Biochemist: The target is the GldM C-terminal domain-containing protein from Hymenobacter, a protein associated with gliding motility. Target sequence: MKKLLLPLALLSTEWASAQTACPVPQLKVFHNEQEISATGSPMVPTVTLKLTNDPACATPVSYQIKKAEMALIRGRRPVLPARLIQGSEVDMTSFAKYAQPGDRIYIEVLDMVATTAGSQAKPYQMVPEQNIHLNWVLTK
The binder is a nanobody. Starting sequence: EVQLVESGGGLVQAGGSLRLSCAASGSTFSKDSVGWYRQAPGKQRVVVASIDDEGDTIYSNSVKGRFTISRDNAKNTVYLQMNSLKPEDTAVYYCWLGRRVLTNYWGQGTQVTVSS

Computed backbone of the complex, before any changes:
């Protein structure tokens, strides 16, 4: 009988806790490489969705969005069907035609991968209570 | 779960009229946004008209003044009155219902064909 199988189970309980996972990344919206303010910015013809590390993250992680959803919201309801976004580059023309000041663009990340330094990209496991989203309030 | 059933499509001559209906089941319809979308052969599905729970409407420019969206919350039904039809209006017309921020429900579609 070999003793090597028991020590691995014990290491996971006490000393693995010293290595903290980064907080969930923040979703941000860019136009022409400039971040736009989600609390009030005008509609633009194209955006790039980006995930940035939480400032508390000690070990930077690179994130790549695989899928997101986007909806144009007026008051409490969508104005148009939600759009499935593949990747991070979004043509806003279909929403721009109907958007009005005071509307919101709601964006939620559905699928992404994370890469730590020197390792392969791995699917990021989404936690329901910590879904990654943004409300972008449209101004004039 | 919501199910949407369209009716009222068919063949009509240019200049004619049709009225589409979409009945919704399994929902509190009065709190939903509802609308009509169409897809012509080889093209993407695009908005025709929508109406929200407060009665605010959207129309595409190509149908404004010719088409009218309305809803009857007692019958869980949305209507599209299509007047002055043109051959360019030929498409499959889909009913859409939006309940929550990201939720889409679609009907199976009804064919509208406008002959010249």
């Amino acid at each position: 009988m070999k003793k090597l199988l028991l020590p691995l189970a014990l290491l996971s309980t006490e000393w693995a806790s010293a290595q903290t996972a980064c907080p969930v990344p923040q979703l941000k919206v860019f136009h022409n490489e400039q971040e736009i303010s989600a609390t009030g910015s005008p509609m633009v013809p194209t955006v790039t969705l980006k995930l940035t590390n939480d400032p508390a993250c000690a070990t930077p992680v690179s994130y790549q969005i695989k899928k997101a959803e986007m909806a144009l919201i007026r008051g409490r309801r969508p104005v148009l069907p939600a759009r499935l976004i593949q990747g991070s580059e979004v043509d806003m023309t279909s929403f721009a035609k109907y958007a009005q000041p005071g509307d919101r663009i709601y964006i939620e990340v559905l699928d992404m991968v994370a890469t730590t330094a020197g390792s392969q990209a791995k699917p990021y496991q989404m936690v329901p209570e910590q879904n990654i989203h943004l409300n972008w309030v449209l101004t004039k | 779960e919501v199910q949407l059933v369209e009716s009222g499509g068919g063949l009509v001559q240019a200049g004619g009229s049709l009225r589409l209906s979409c009945a919704a089941s399994g929902s509190t319809f009065s709190k939903d946004s509802v609308g009509w979308y169409r897809q012509a052969p080889g093209k993407q599905r695009v908005v025709v008209a929508s109406i929200d729970d407060e009665g605010d409407t959207i129309y595409s420019n190509s149908v404004k003044g010719r088409f009218t969206i309305s809803r009857d919350n007692a019958k869980n039904t949305v209507y599209l009155q299509m007047n002055s039809l043109k051959p360019e209006d030929t498409a499959v017309y889909y009913c859409w219902l939006g309940r929550r921020v990201l939720t889409n429900y679609w009907g199976q579609g009804t064919q509208v064909t406008v002959s010249s």
Residues are numbered sequentially along each chain. Where does the nanobody sit?

Structural biologist: Everything here is computed, not measured: a model predicts the poses, and its view of the interface supplies the rankings. The predicted site centers on a target loop. One stretch, Arg74 to Arg77, is rich in positive charge; the next, Pro78 to Ala82, is mostly greasy. Strand residues such as Glu69, Ile73, Tyr106 and Glu108 flank it, with Tyr98 on a helix. In the starting design, the binder's Trp96 lies across Pro78, Val79, Leu80 and Pro81, while its Ser33 and Ser50 side chains hydrogen-bond to the backbone of Pro78 and Val79.

Biochemist: Begin with V101M, in CDR3. What does the longer side chain do?

Structural biologist: The design ranks higher, so Met101 is carried forward. Val101 already touches the target's Ile73 and Tyr106, and Met101 keeps both. Elsewhere, the binder's Asp53 gains a salt bridge with Arg77, while Trp96 loses Val79. A plausible reason is that the longer, flexible methionine fills this greasy patch better.

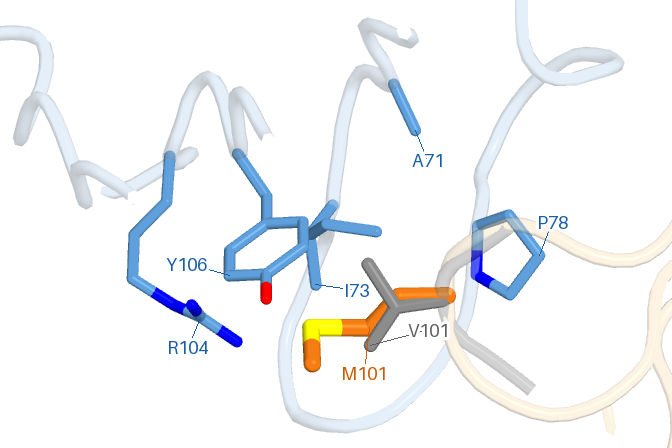
V101M, with the old side chain gray, the new one orange and the target's Ala71, Ile73, Pro78, Arg104 and Tyr106 blue. In every panel, a dashed line is a polar contact in that particular model; the description keeps to bonds found in a majority of the models.

Biochemist: Next is D56Y, in CDR2, which trades a negative charge for an aromatic ring.

Structural biologist: It ranks level with the running best, which stays as it was. Asp56 makes no lasting contact with the target, and neither does Tyr56. With nothing lost or gained there, the flat result is unsurprising.

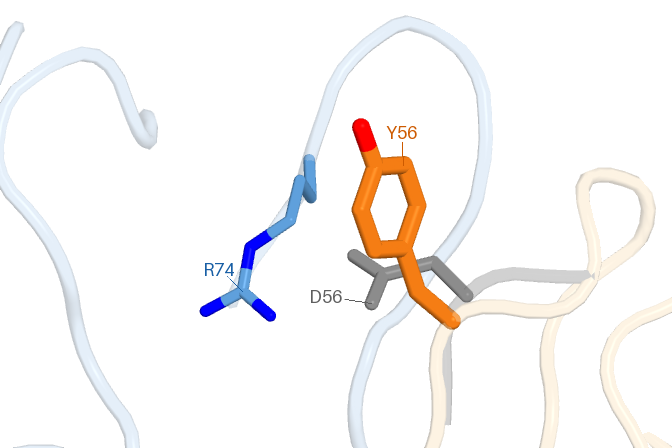
D56Y in close-up, with the target's Arg74.

Biochemist: S50Y also puts a tyrosine into CDR2, this time replacing a small serine.

Structural biologist: This one ranks far lower and is dropped. The Ser50 side chain hydrogen-bonds to the backbone of Val79; Tyr50 rests against Val79 without that bond. Asp53 also loses its salt bridge with Arg77, and Ile58 lets go of Val79. Tyr37 and Trp96 pick up contacts with Leu80 and Val79, but these don't make up the difference. The likely problem is tyrosine's bulk in a spot that suits a small side chain.

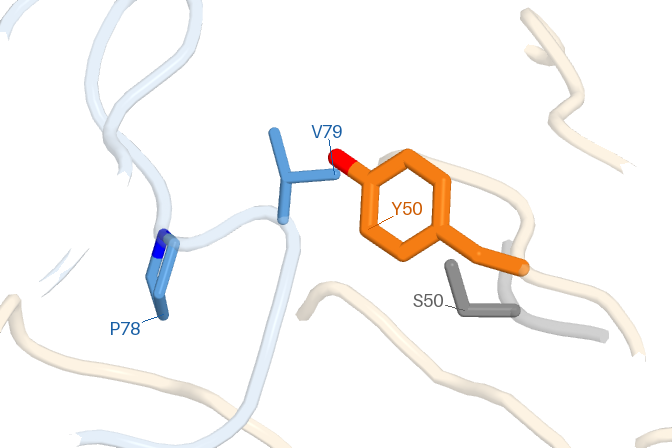
S50Y in close-up, with the target's Pro78 and Val79.

Biochemist: What about D53W, again in CDR2?

Structural biologist: Far lower again, so Asp53 stays. Asp53 pairs with Arg77 through a salt bridge, whereas Trp53 lies against Arg76 and has no charge to offer. Across the interface, Asn104 loses its contacts with Ala82, including a hydrogen bond to that residue's backbone. Losing a negative charge beside arginines probably hurts.

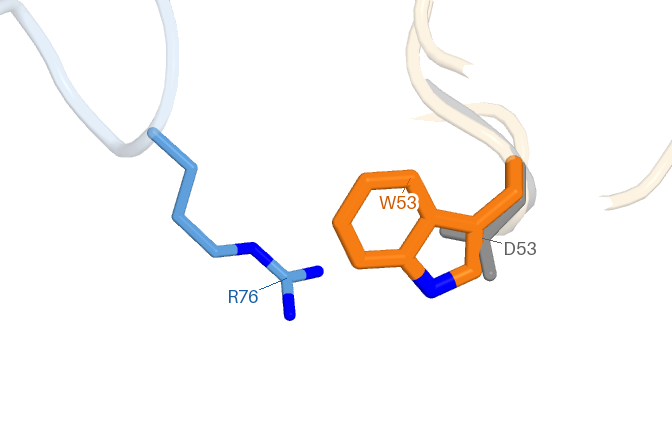
D53W, with the old binder laid onto the new pose and the target's Arg76 shown.

Biochemist: K31D reverses a charge in CDR1.

Structural biologist: That design ranks higher and becomes the running best. Residue 31 hydrogen-bonds to Arg77 through its own backbone, and does so as either lysine or aspartate. Around it, Asp53 switches its salt bridge from Arg77 to Arg76, Ile58 reaches Leu80, and Asn104 gives up its packing against Ala82. The gain may come from replacing a positive charge near the target's arginines with a negative one.

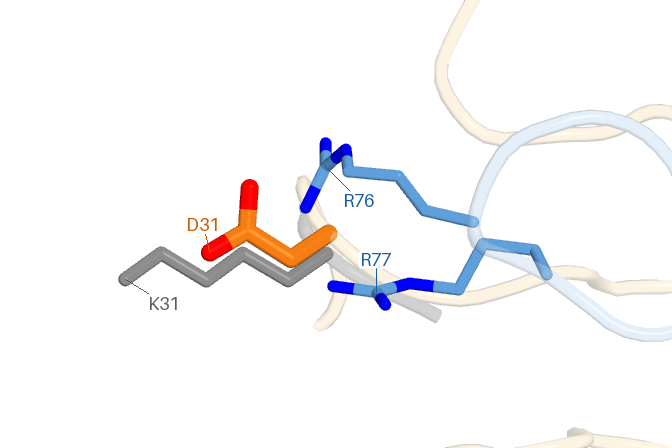
K31D in close-up, with the target's Arg76 and Arg77.

Biochemist: W96F, in CDR3, swaps one aromatic for a smaller one.

Structural biologist: It ranks far lower, and Trp96 is retained. Trp96 covers Pro78, Val79, Leu80 and Pro81. With Phe96, the model finds no placement it trusts, so there are no new contacts to compare. Perhaps phenylalanine is simply too small to cover that surface.

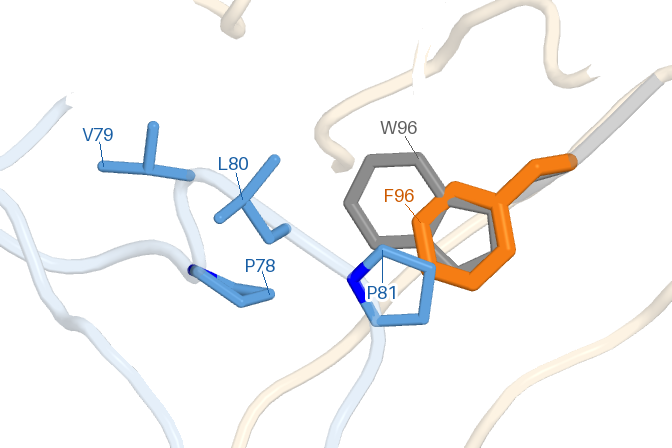
W96F, with the variant laid onto the earlier design's pose and the target's Pro78, Val79, Leu80 and Pro81 shown.

Biochemist: Back to position 53, now with D53S: small and polar, but uncharged.

Structural biologist: The design ranks lower, though the drop is not as steep as with tryptophan. Asp53 holds Arg76 in a salt bridge; Ser53 only grazes Arg77. As with D53W, the missing negative charge is the likeliest cause, so Asp53 remains.

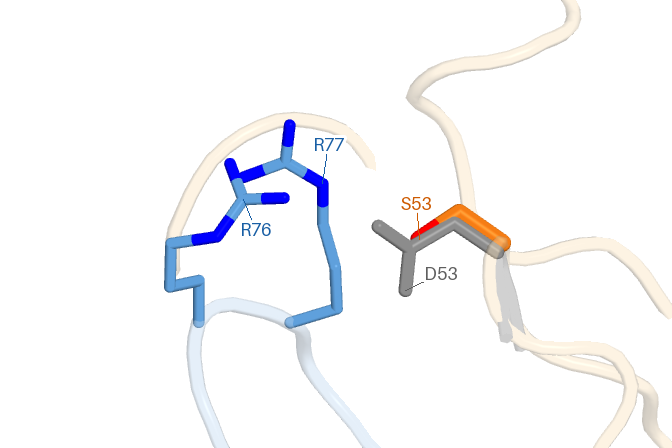
D53S in close-up, with the target's Arg76 and Arg77.

Biochemist: R100G strips a whole side chain from CDR3.

Structural biologist: It ranks higher, and Gly100 joins the running best. Arg100 makes only glancing contact with Arg76, Arg77 and Pro78, and Gly100 still brushes Arg77 and Pro78. The benefit may lie in removing a positive charge that sat close to the target's own.

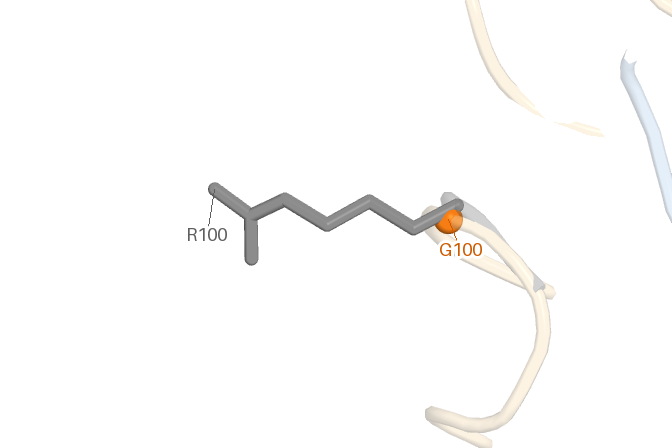
R100G in close-up, where no target residue is close enough to be drawn.

Biochemist: Now three at once: D32T in CDR1, with L102F and N104Y in CDR3.

Structural biologist: Together they rank far lower, and none is kept. Residue 32 only skims Arg77, before and after. Phe102 keeps Leu102's contacts with Glu69, Ala82, Tyr106 and Glu108 and adds Met70 and Ala71. Tyr104 keeps Asn104's contacts with Pro81 and Ala82 and adds Pro78, plus a hydrogen bond to the backbone of Leu80. Trp96, however, loses Pro78. On contacts alone this looks richer, so they don't explain the fall, nor can it be pinned on one substitution.

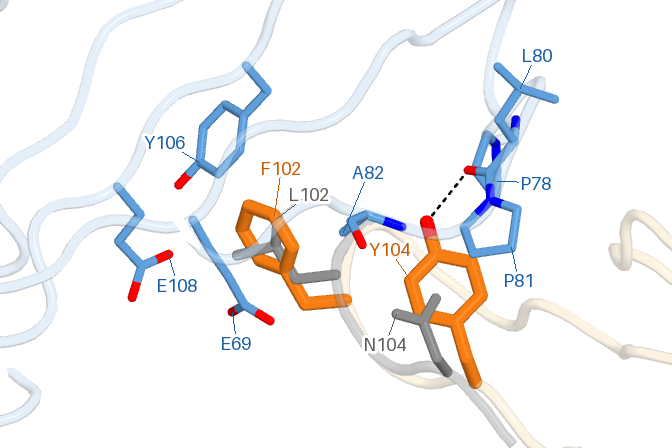
L102F and N104Y in close-up, with the target's Glu69, Pro78, Leu80, Pro81, Ala82, Tyr106 and Glu108.

Biochemist: D56Y comes round again, now on a running best with Met101, Asp31 and Gly100.

Structural biologist: Level once more, so Asp56 stays for now. This time Tyr56 does reach the target, lying against Arg74 and hydrogen-bonding to Gln100, where Asp56 touches nothing consistently. Those contacts evidently add little to the predicted ranking by themselves.

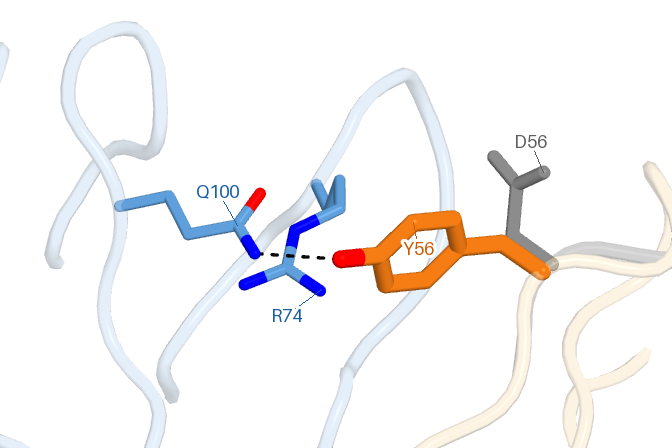
D56Y in the newer background, with the target's Arg74 and Gln100.

Biochemist: Another trio: D31K in CDR1, I58F in CDR2 and N104S in CDR3.

Structural biologist: The combination ranks far lower and is rejected. Lys31 loses the backbone hydrogen bond to Arg77. Ile58 touches Val79, Leu80 and Tyr98, but Phe58 turns up against Arg74 instead. Ser104 keeps none of Asn104's hold on Pro81 and Ala82. Glu54 gains a salt bridge with Arg76, which is not enough. Contacts vanish at all three positions, so the blame can't be divided.

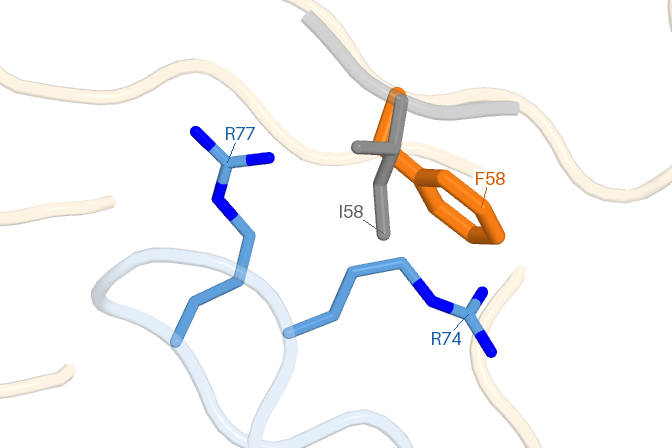
I58F, with the old binder laid onto the new pose and the target's Arg74 and Arg77 shown.

Biochemist: Three in CDR2 next: S50T, D52T and D56Y.

Structural biologist: This design ranks higher, and all three are carried forward. Thr50 keeps the side-chain hydrogen bond to the backbone of Val79 and also touches Val79 itself. Asp52 merely grazed Arg74 and Arg77, while Thr52 settles against Val79. Tyr56 lies against Arg74. Nearby, Glu54 now contacts Arg76 and hydrogen-bonds to its backbone. One reading is that threonine's extra methyl suits Val79 while its hydroxyl preserves the bond at position 50, but the three were never separated here.

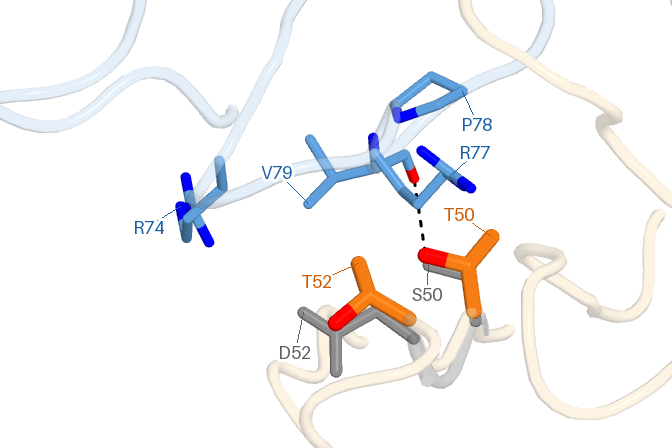
S50T and D52T in close-up, with the target's Arg74, Arg77, Pro78 and Val79.

Biochemist: Then Y56K in CDR2, with G100D and N104I in CDR3.

Structural biologist: Far lower, and the running best is unchanged. Lys56 loses Tyr56's contact with Arg74. Asp100, like Gly100, only brushes the target. Ile104 still touches Pro81 but cannot make Asn104's side-chain hydrogen bond to the backbone of Ala82. Asp32 gains a salt bridge with Arg77, yet Thr52 loses Val79. The lost polar bond and a lysine facing arginine are both suspects, and the trial can't choose between them.

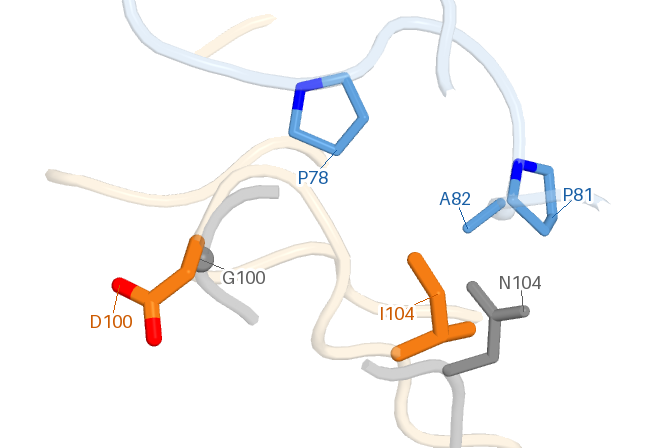
G100D and N104I in close-up, with the target's Pro78, Pro81 and Ala82.

Biochemist: T57Y and I58L in CDR2, together with L102A in CDR3?

Structural biologist: They rank lower as a set and are dropped. Tyr57 gains a hydrogen bond to Arg74 through its own backbone, and Leu58 touches the same Val79, Leu80 and Tyr98 as Ile58. Ala102 keeps only Glu69, losing Ala82, Tyr106 and Glu108. Trimming that side chain is the most visible loss, though the trial doesn't isolate it.

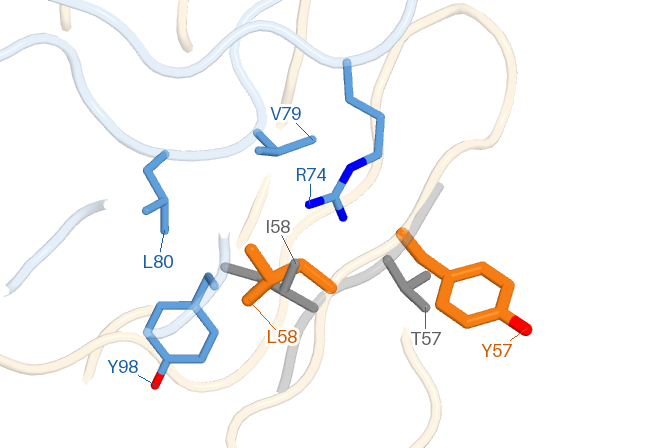
T57Y and I58L in close-up, with the target's Arg74, Val79, Leu80 and Tyr98.

Biochemist: And E54T, in CDR2?

Structural biologist: It ranks level, so Glu54 stays. Glu54 touches Arg76 and hydrogen-bonds to its backbone; Thr54 does neither, though Asp53 now leans on Arg76 as well. That may compensate, but the contacts don't settle it.

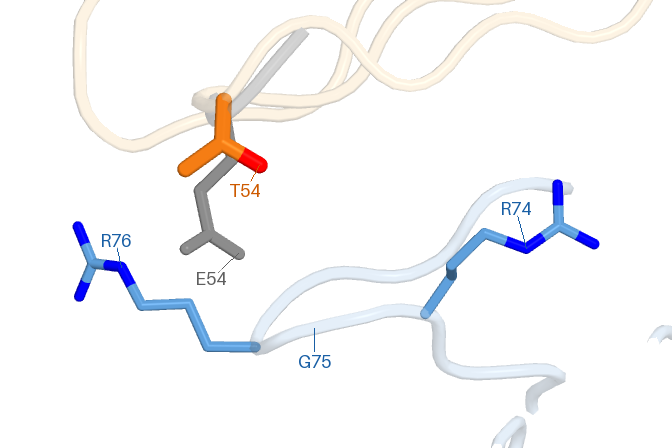
E54T in close-up, with the target's Arg74, Gly75 and Arg76.

Biochemist: So which design finishes on top?

Structural biologist: The one carrying K31D, S50T, D52T, D56Y, R100G and V101M, which ranks far higher than the start. Whether it really binds is unknown. Final sequence: EVQLVESGGGLVQAGGSLRLSCAASGSTFSDDSVGWYRQAPGKQRVVVATITDEGYTIYSNSVKGRFTISRDNAKNTVYLQMNSLKPEDTAVYYCWLGRGMLTNYWGQGTQVTVSS

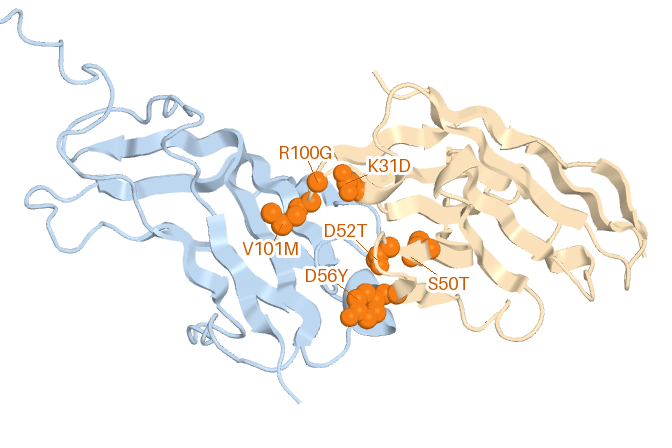
The whole final complex, with the target pale blue, the binder pale orange and the side chains that differ from the start as orange spheres.

Biochemist: What does this target want from a binder?

Structural biologist: The predictions favor a broad aromatic at 96 to cover Pro78 through Pro81; phenylalanine falls far short. They favor aspartate at 53, facing Arg76 and Arg77, since both uncharged replacements rank lower. Position 50 wants a small side chain with a hydroxyl: serine works, threonine works within a winning set, and tyrosine does not. At 101, methionine beats valine against Ile73 and Tyr106.

Near the arginines, avoid adding positive charge. Aspartate beats lysine at 31, and glycine beats arginine at 100, though aspartate at 100 appears only in a losing set. Tyrosine at 56 is neutral alone, and Glu54 looks replaceable.

Other lessons are more tentative. Keeping Asn104, Ile58 and Leu102 looks prudent, because every set that changes them ranks lower, but none was changed alone. Ser33, Tyr37, Val47 and Trp106 also touch the target in the final model and were never varied, so their importance remains untested.